Mutational analysis of a minibinder against Endonuclease V

The target is Endonuclease V from Ignisphaera aggregans.

Target sequence: MAFLVENALRAQKILSKHIVIQPISISAIDTIAGVDVSYKGDMGCAVAVAYSLKSRTLITYSQHCEKVLVPYIPGLLAFREAPLMIKALMQLLSKTSIDVTLVNGHGMAHPRKCGIASHIGVVLSIPTIGVAKSLLYGNVAQIGGDEVIVIDGVVVGYVIRGGSKKIYVSIGNKVTAEDAATIVLSVWNCSYTLPEPLRLADELSRKIVRKLA

Starting binder sequence: EEEEEEERERRFRRARREARKLARKARKLIRELRRSGDDSAQRLARLLEREVRFTNRFIDKFDADDVPAADIFLIALQFLIDFAKDFLRRKRRR

Structure prediction before any mutation:
């Protein structure tokens, strides 16, 4: 059996216990990765980009395309997409240093505190941040002028507004919620719906899938 | 139900054996990568070493309920092993 919902739910609960929450200073960050997946038919292509905070340009990217065999199931999309993203990220990590990775999707702002960003961060033991355009799970509350995402009394993320746009930022792995918000703000110019590393990953992944036969 | 539990235990033992096998393969590749001396080989060696270390920690704490999460780690480790083998093959051709 290739995919069982019960196994996926169990895996999420187990993986969430291995999330590490720790500070990461923006002054120590040079390279920020972004990762996304696009599809054409049953083929999926993940692109992982490395983006320089200093020069504000693309350094390099890696891609991984394969036939996607896991069906789409609401709440379990990570099992469809994370394997592709992980493979693209492993290739990128072999080419360059990455200080933190932005993942298109949620981190701890998830019913089992294990969205795709946390899933990837735990598996690869790297700092990750989830960035999404809508809330999946959690309560939005005001704390000291900030909009935060709370689950079980714990701040797991931030709602960040820019002009008429807003994005949902959550802990993936090896980052605090506050530092995750700070890092995302450093690369989000609000002219686009997504921060620049994720905008680039989205753009490239769509170009790559369009070239498939 | 008793057959399902027995099957789960068999998968657990198989996953543990597979994890140890992959760790041994990875350690051999790490040594080869470190001998090559270039920056890309060193990065790949460190990445593979890190993934082996995390997989081993997970293996040490395995129980039958952890097999679904363990499979996720094993798949990632297998991919990285295959990528390292391909990297070394290409390097020899240069």
């Amino acid at each position: 059996m290739a995919f069982l919902v019960e196994n996926a739910l169990r895996a999420q609960k187990i993986l969430s216990k291995h999330i590490v929450i720790q500070p990461i200073s923006i002054s120590a960050i040079d390279t920020i990765a972004g990762v996304d997946v696009s599809y054409k038919g049953d083929m999926g292509c993940a692109v992982a980009v490395a983006y320089s905070l200093k020069s504000r340009t693309l350094i390099t990217y890696s891609q991984h395309c394969e036939k996607v065999l896991v069906p789409y199931i609401p709440g379990l999309l990570a099992f469809r997409e994370a394997p592709l993203m992980i493979k693209a990220l492993m290739q990128l990590l072999s080419k360059t240093s990455i200080d933190v990775t932005l993942v298109n999707g949620h981190g701890m702002a998830h019913p089992r505190k294990c969205g795709i960003a946390s899933h990837i961060g735990v598996v690869l033991s790297i700092p990750t941040i989830g960035v999404a355009k809508s809330l999946l799970y959690g309560n939005v509350a005001q704390i000291g002028g900030d909009e935060v995402i709370v689950i079980d009394g714990v701040v797991v993320g931030y709602v960040i507004r820019g002009g008429s746009k807003k994005i949902y930022v959550s802990i993936g792995n090896k980052v605090t919620a506050e530092d995750a918000a700070t890092i995302v703000l450093s690369v989000w110019n609000c002219s686009y719906t997504l921060p620049e590393p994720l905008r680039l990953a989205d753009e490239l992944s769509r170009k790559i899938v369009r070239k498939l036969a | 139900e008793e057959e399902e539990e027995e099957e789960r235990e068999r998968r657990f033992r198989r996953a543990r054996r597979e994890a140890r096998k992959l760790a041994r393969k990875a350690r051999k590749l790490i040594r080869e990568l470190r001998r090559s001396g270039d920056d890309s080989a060193q990065r790949l060696a460190r990445l593979l070493e890190r993934e082996v270390r995390f997989t081993n920690r997970f293996i040490d704490k395995f129980d039958a309920d952890d097999v679904p999460a363990a499979d996720i780690f094993l798949i990632a480790l297998q991919f990285l092993i295959d990528f390292a083998k391909d990297f070394l093959r290409r390097k020899r051709r240069r």

All structures and binding effects here are model predictions, and experiments might show something different.

Round 1. Asp65Ser changes a binder loop residue that only grazes target Arg10 and Ile14. The variant shows poorer predicted binding, and the starting design remains the reference. Serine makes the same marginal contacts, so packing does not explain the decline. Removing a negative charge near Arg10 may cost some electrostatic attraction.

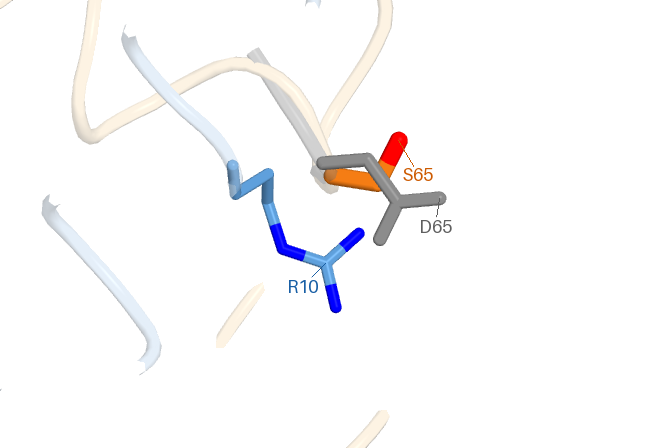
Asp65Ser is shown with target Arg10, with the old side chain in gray, the new one in orange and the target in blue. Dashes in these pictures mark polar contacts in a single prediction; the text counts only contacts that most of the models share.

Round 2. Ile75Met alters a position in binder helix 3 that has no consistent contact with the target. Predicted engagement intensifies, and this variant becomes the reference. Met75 rests against target Pro83, and binder Arg43 picks up Leu93. The longer, unbranched side chain probably reaches a nonpolar surface that isoleucine cannot.

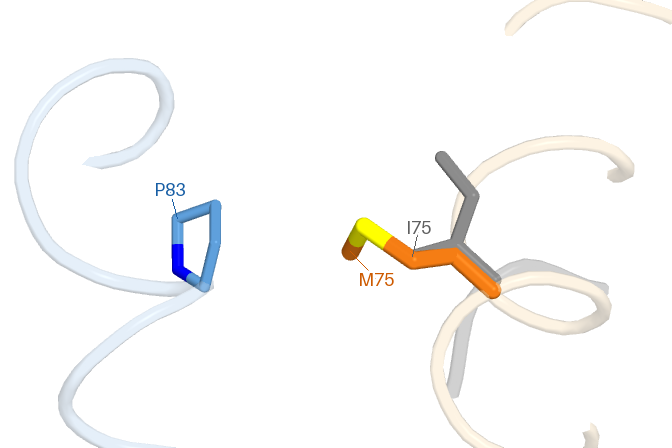
Ile75Met is shown with target Pro83.

Round 3. Phe58Met/Phe73Met replaces two aromatic rings: Phe58 in binder helix 2 lies against target His18, and Phe73 in helix 3 meets Leu15, Val122 and Val123. The modelled effect is to strengthen binding greatly, and both mutations are carried forward. Met58 keeps His18, while Met73 only brushes Val123. Binder Ala69 gains target Leu15, and Arg43 loses Leu93. Flexible side chains may let the helices settle more comfortably, but neither mutation can be credited separately.

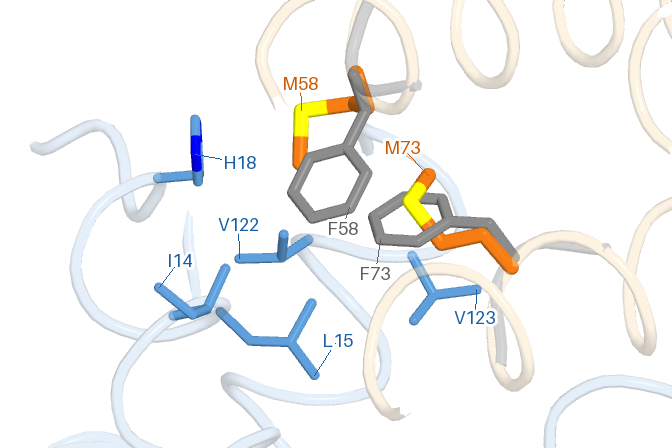
Phe58Met/Phe73Met is shown with target Ile14, Leu15, His18, Val122 and Val123.

Round 4. Arg43Leu/Phe54Met changes two residues in binder helix 2. Arg43 lies along target Ser94, Lys95 and Thr96 and hydrogen-bonds to Ser97, while Phe54 covers Val122 and Ser125. The complex is predicted to form much less readily, and the pair is discarded. Leu43 retains only Thr96 and Met54 only Ser125, with several neighboring contacts shifting. Reduced coverage at either site, or the missing hydrogen bond, could be responsible.

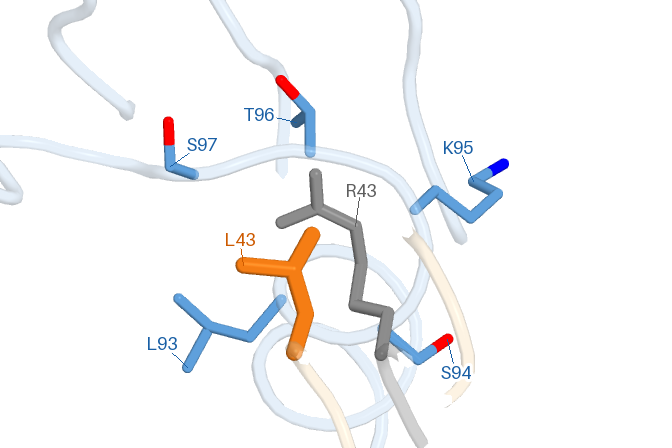
Arg43Leu is shown with target residues Leu93 through Ser97.

Round 5. Phe83Ile replaces a ring in binder helix 3 that sits against target Gln91. The variant shows essentially unchanged predicted binding, so the reference keeps phenylalanine. Ile83 contacts both Met90 and Gln91, while binder Ala69 loses target Ile14. The position appears to accept aliphatic as well as aromatic bulk.

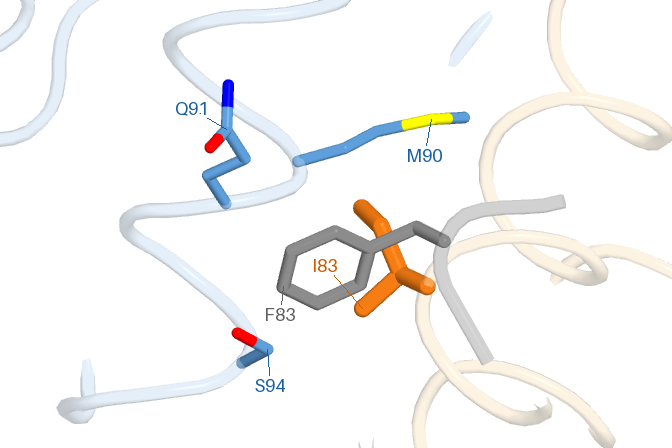
Phe83Ile is shown with target Met90, Gln91 and Ser94.

Round 6. Arg43His alters the binder arginine that spans target Ser94 to Thr96 and hydrogen-bonds to Ser97. Engagement with the target fades in the prediction, and the reference stands. His43 touches Ser94, Thr96 and Ser97 but lacks both the hydrogen bond and the Lys95 contact. A shorter, mostly neutral ring probably follows this polar helix end and loop less well.

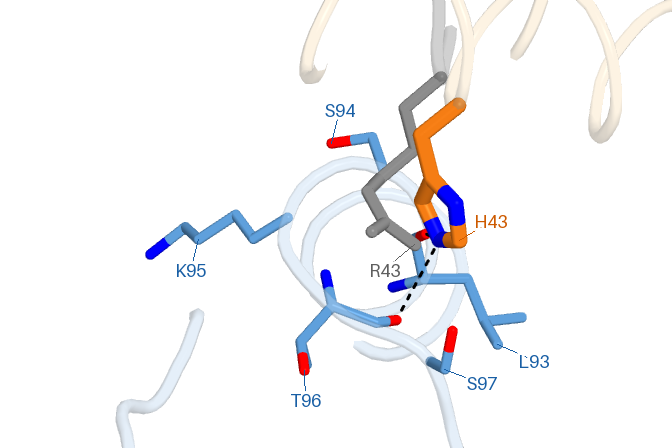
Arg43His is shown with target residues Leu93 through Ser97.

Round 7. Arg43Ala reduces the same binder side chain, with its contacts from target Ser94 to Ser97, to a methyl group. The computed effect is to weaken binding severely, and arginine is retained. Ala43 makes only a glancing contact with Ser94. With no second mutation involved, the result suggests that reach into this part of the target matters considerably.

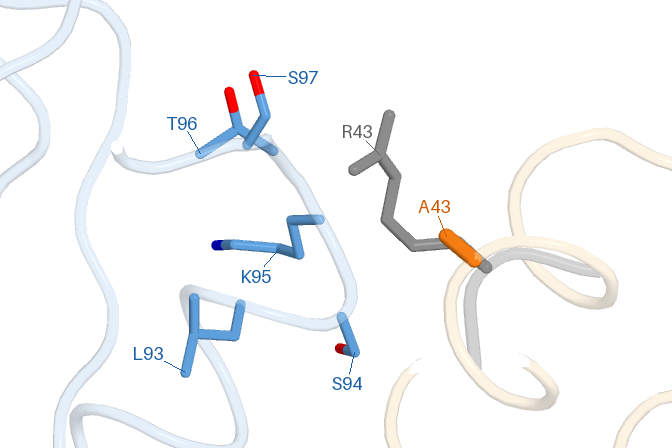
Arg43Ala is shown with target residues Leu93 through Ser97.

Round 8. Phe62Tyr adds a hydroxyl to a binder loop residue that leans on target Ile14. The modelled complex forms far less readily, and the mutation is dropped. Tyr62 still meets Ile14; elsewhere, binder Met73 gains target Val123 and binder Phe79 loses Gln91. These changes do not readily explain so large a decline, although the hydroxyl may be hard to accommodate in nonpolar surroundings.

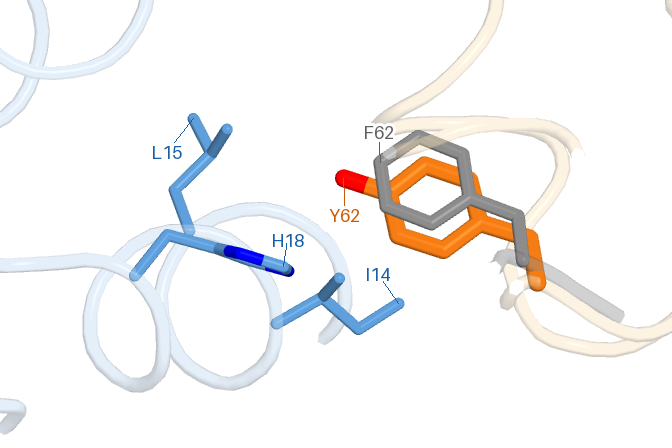
Phe62Tyr is shown with target Ile14, Leu15 and His18.

Round 9. Phe54Tyr/Met73Asp changes binder Phe54, which covers target Val122 and Ser125, and Met73, which skims Val123. The variant shows much poorer predicted binding and is set aside. It cannot be placed reliably on the target, so its contacts are unknown. A hydroxyl and a carboxylate near two valines could be costly to strip of water, but their effects cannot be separated.

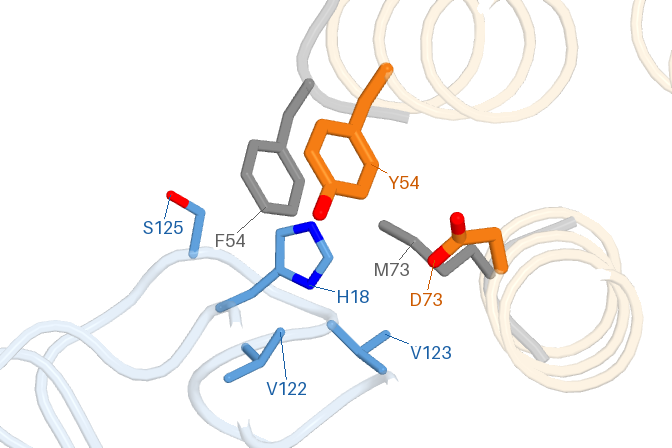
Phe54Tyr/Met73Asp is shown with target His18, Val122, Val123 and Ser125.

Round 10. Arg8Ala/Arg50Gln replaces binder Arg8 in helix 1, which has no persistent target contact, and Arg50 in helix 2, which hydrogen-bonds to the backbone of target Leu124 and Ser125. Predicted engagement fades sharply, leaving the reference unchanged. Neither new residue holds a contact. Arginine suits the exposed backbone carbonyls at a helix end, so losing those bonds is the likelier cause, though a contribution from Arg8Ala is not excluded.

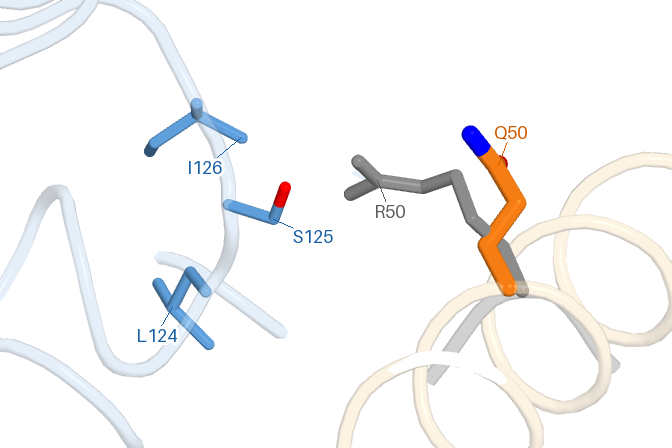
Arg50Gln is shown with target Leu124, Ser125 and Ile126.

Round 11. Pro68Thr changes a residue near the start of binder helix 3 that touches target Asn7 and Arg10. The mutation is predicted to strengthen binding, and the variant becomes the reference. Thr68 keeps Asn7 and exchanges Arg10 for Ala11, while binder Met73 gains target Val123 and Ala69 loses Ile14. A compact residue without proline's ring may seat more closely against this target helix.

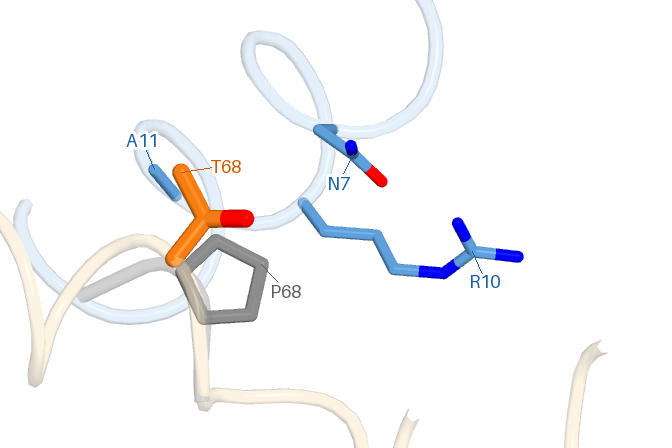
Pro68Thr is shown with target Asn7, Arg10 and Ala11.

Round 12. Arg43Lys changes binder Arg43, which in the current reference lies along target Ser94, Lys95 and Thr96 without the earlier hydrogen bond. The complex is expected to form about as readily, and the reference keeps arginine. Lys43 preserves all three contacts. Together with the histidine and alanine results, this suggests that a long, positively charged side chain matters more than arginine's particular head group.

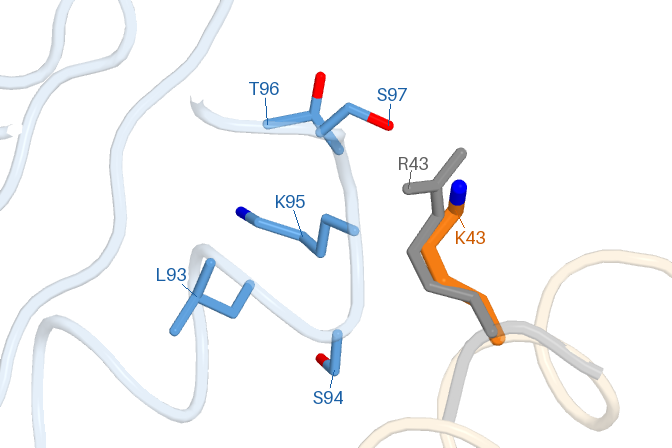
Arg43Lys is shown with target residues Leu93 through Ser97.

Round 13. Arg11Tyr replaces a residue in binder helix 1 that lightly brushes target Met1 and Asn7. The variant shows far poorer computed binding and is not kept. Tyr11 rests on Met1, and binder Arg8 no longer sits near the like charge of target Arg10. Both changes look harmless or helpful, so the contacts leave the decline unexplained.

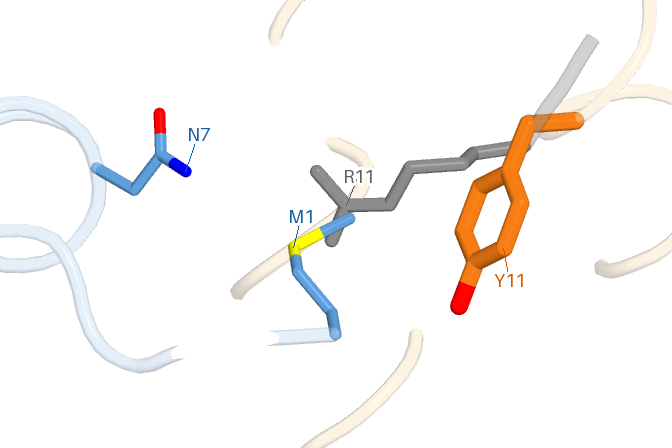
Arg11Tyr is shown with target Met1 and Asn7.

Round 14. Asp66Asn neutralizes a binder loop residue that lies against target Ile14. Modelled engagement fades steeply, and aspartate stays. Asn66 keeps the Ile14 contact, and binder Met75 regains a contact with target Pro83 that had lapsed. Since the two side chains have nearly the same shape, the carboxylate probably matters, perhaps by organizing the loop or complementing nearby positive charge.

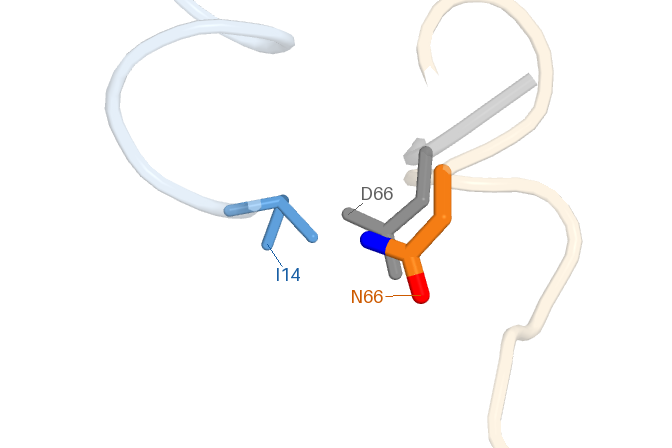
Asp66Asn is shown with target Ile14.

Round 15. Arg50Ser/Phe62Val shortens binder Arg50, which hydrogen-bonds to the backbone of target Leu124 and Ser125, and Phe62, which leans on Ile14. The predicted effect is to weaken binding greatly, so neither mutation is adopted. Ser50 has no lasting contact, Val62 scarcely reaches Ile14, and binder Glu51 loses target Leu124. A new hydrogen bond from binder Arg43 to the Ser94 backbone evidently does not compensate. Either shortened side chain could account for the loss.

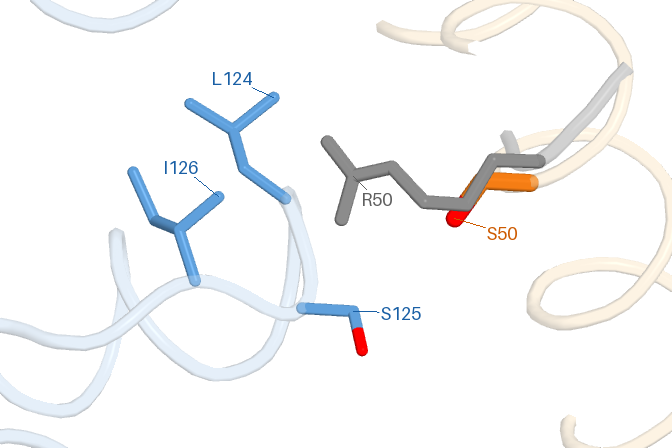
Arg50Ser is shown with target Leu124, Ser125 and Ile126.

Round 16. Thr68Gln lengthens the binder residue that sits against target Asn7 and Ala11. The complex forms much less readily in the prediction, and threonine is retained. Gln68 hydrogen-bonds to Asn7, but both it and binder Ala69 lose Ala11, with Ala69 shifting to Ile14. A close fit against the small target alanine appears to be worth more than the added hydrogen bond.

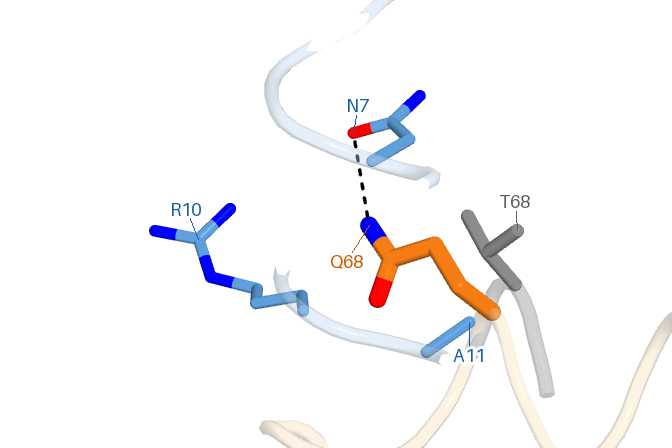
Thr68Gln is shown with target Asn7, Arg10 and Ala11.

Round 17. Arg11Gly removes the binder side chain that grazes target Met1 and Asn7. The variant shows poorer predicted binding, and the reference stands. Gly11 makes no consistent contact, and binder Ala69 trades target Ala11 for Ile14. Both glycine and tyrosine favor helices less than arginine does, so this position may act partly through the binder's own structure.

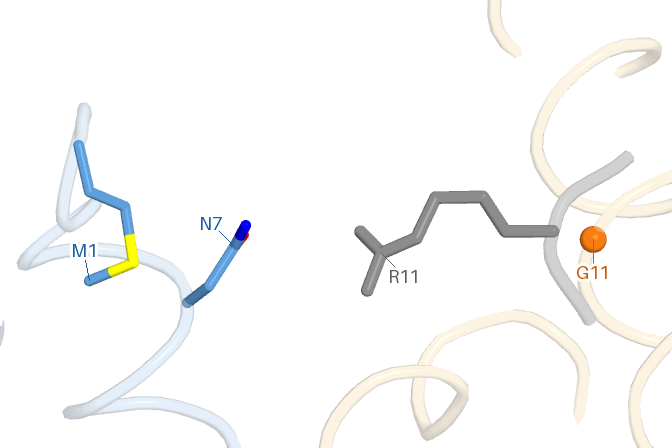
Arg11Gly is shown with target Met1 and Asn7.

Round 18. Leu47Tyr enlarges a residue in binder helix 2 that nestles against target Leu93 and Ser94. Computed engagement fades drastically, and leucine is kept. No dependable bound arrangement emerges, so new contacts cannot be assigned. The rigid, polar-tipped ring may be too large for the space against this target helix.

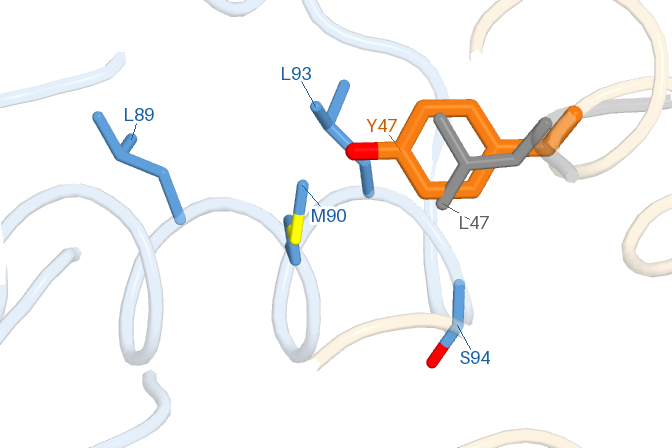
Leu47Tyr, overlaid on the reference's pose, is shown with target Leu89, Met90, Leu93 and Ser94.

The best design is the round 11 variant, which carries Phe58Met/Pro68Thr/Phe73Met/Ile75Met. It is predicted to bind far better than the starting design, and its interface is modelled with confidence.

Final binder sequence: EEEEEEERERRFRRARREARKLARKARKLIRELRRSGDDSAQRLARLLEREVRFTNRMIDKFDADDVTAADIMLMALQFLIDFAKDFLRRKRRR

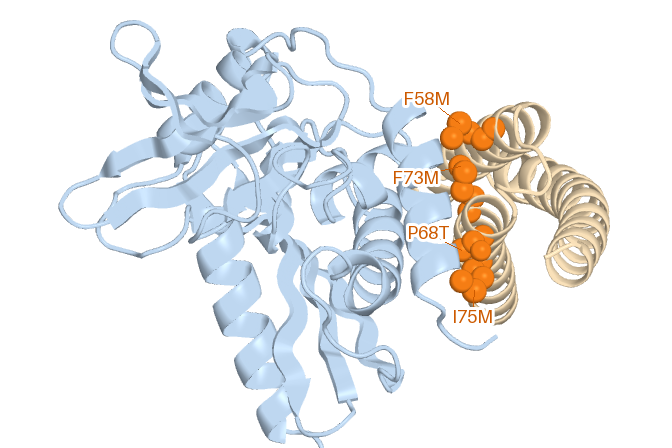
The final complex is shown with the target in pale blue, the binder in pale orange and the mutated side chains as orange spheres.

The predictions favor a largely nonpolar interface built on binder helices 2 and 3 and their connecting loop. Binder Leu47 meets target Leu93 and Ser94, Phe54 covers Val122 and Ser125, and Phe62 meets Ile14. Binder Ile72, Phe79 and Leu80, never varied, add contacts around target His119, Lys87 and Met90, while position 83 accepts phenylalanine or isoleucine. Methionine is favored as a pair at binder positions 58 and 73, facing target His18 and Val123, and also at 75, although its Pro83 contact does not persist in the final model. Compact Thr68 and Ala69 suit the surface around target Ala11.

Among the binder's polar positions, the predictions favor arginine or lysine at 43 along target Ser94 to Thr96, aspartates at 65 and 66, and arginine at 11. Arginine at 50, bonding to the backbone of target Leu124 and Ser125, also appears valuable, though it was only changed alongside other mutations. The predictions disfavor shorter side chains at 43, glutamine at 68, tyrosine at 11, 47 or 62, and the combination of added polar groups at 54 and 73.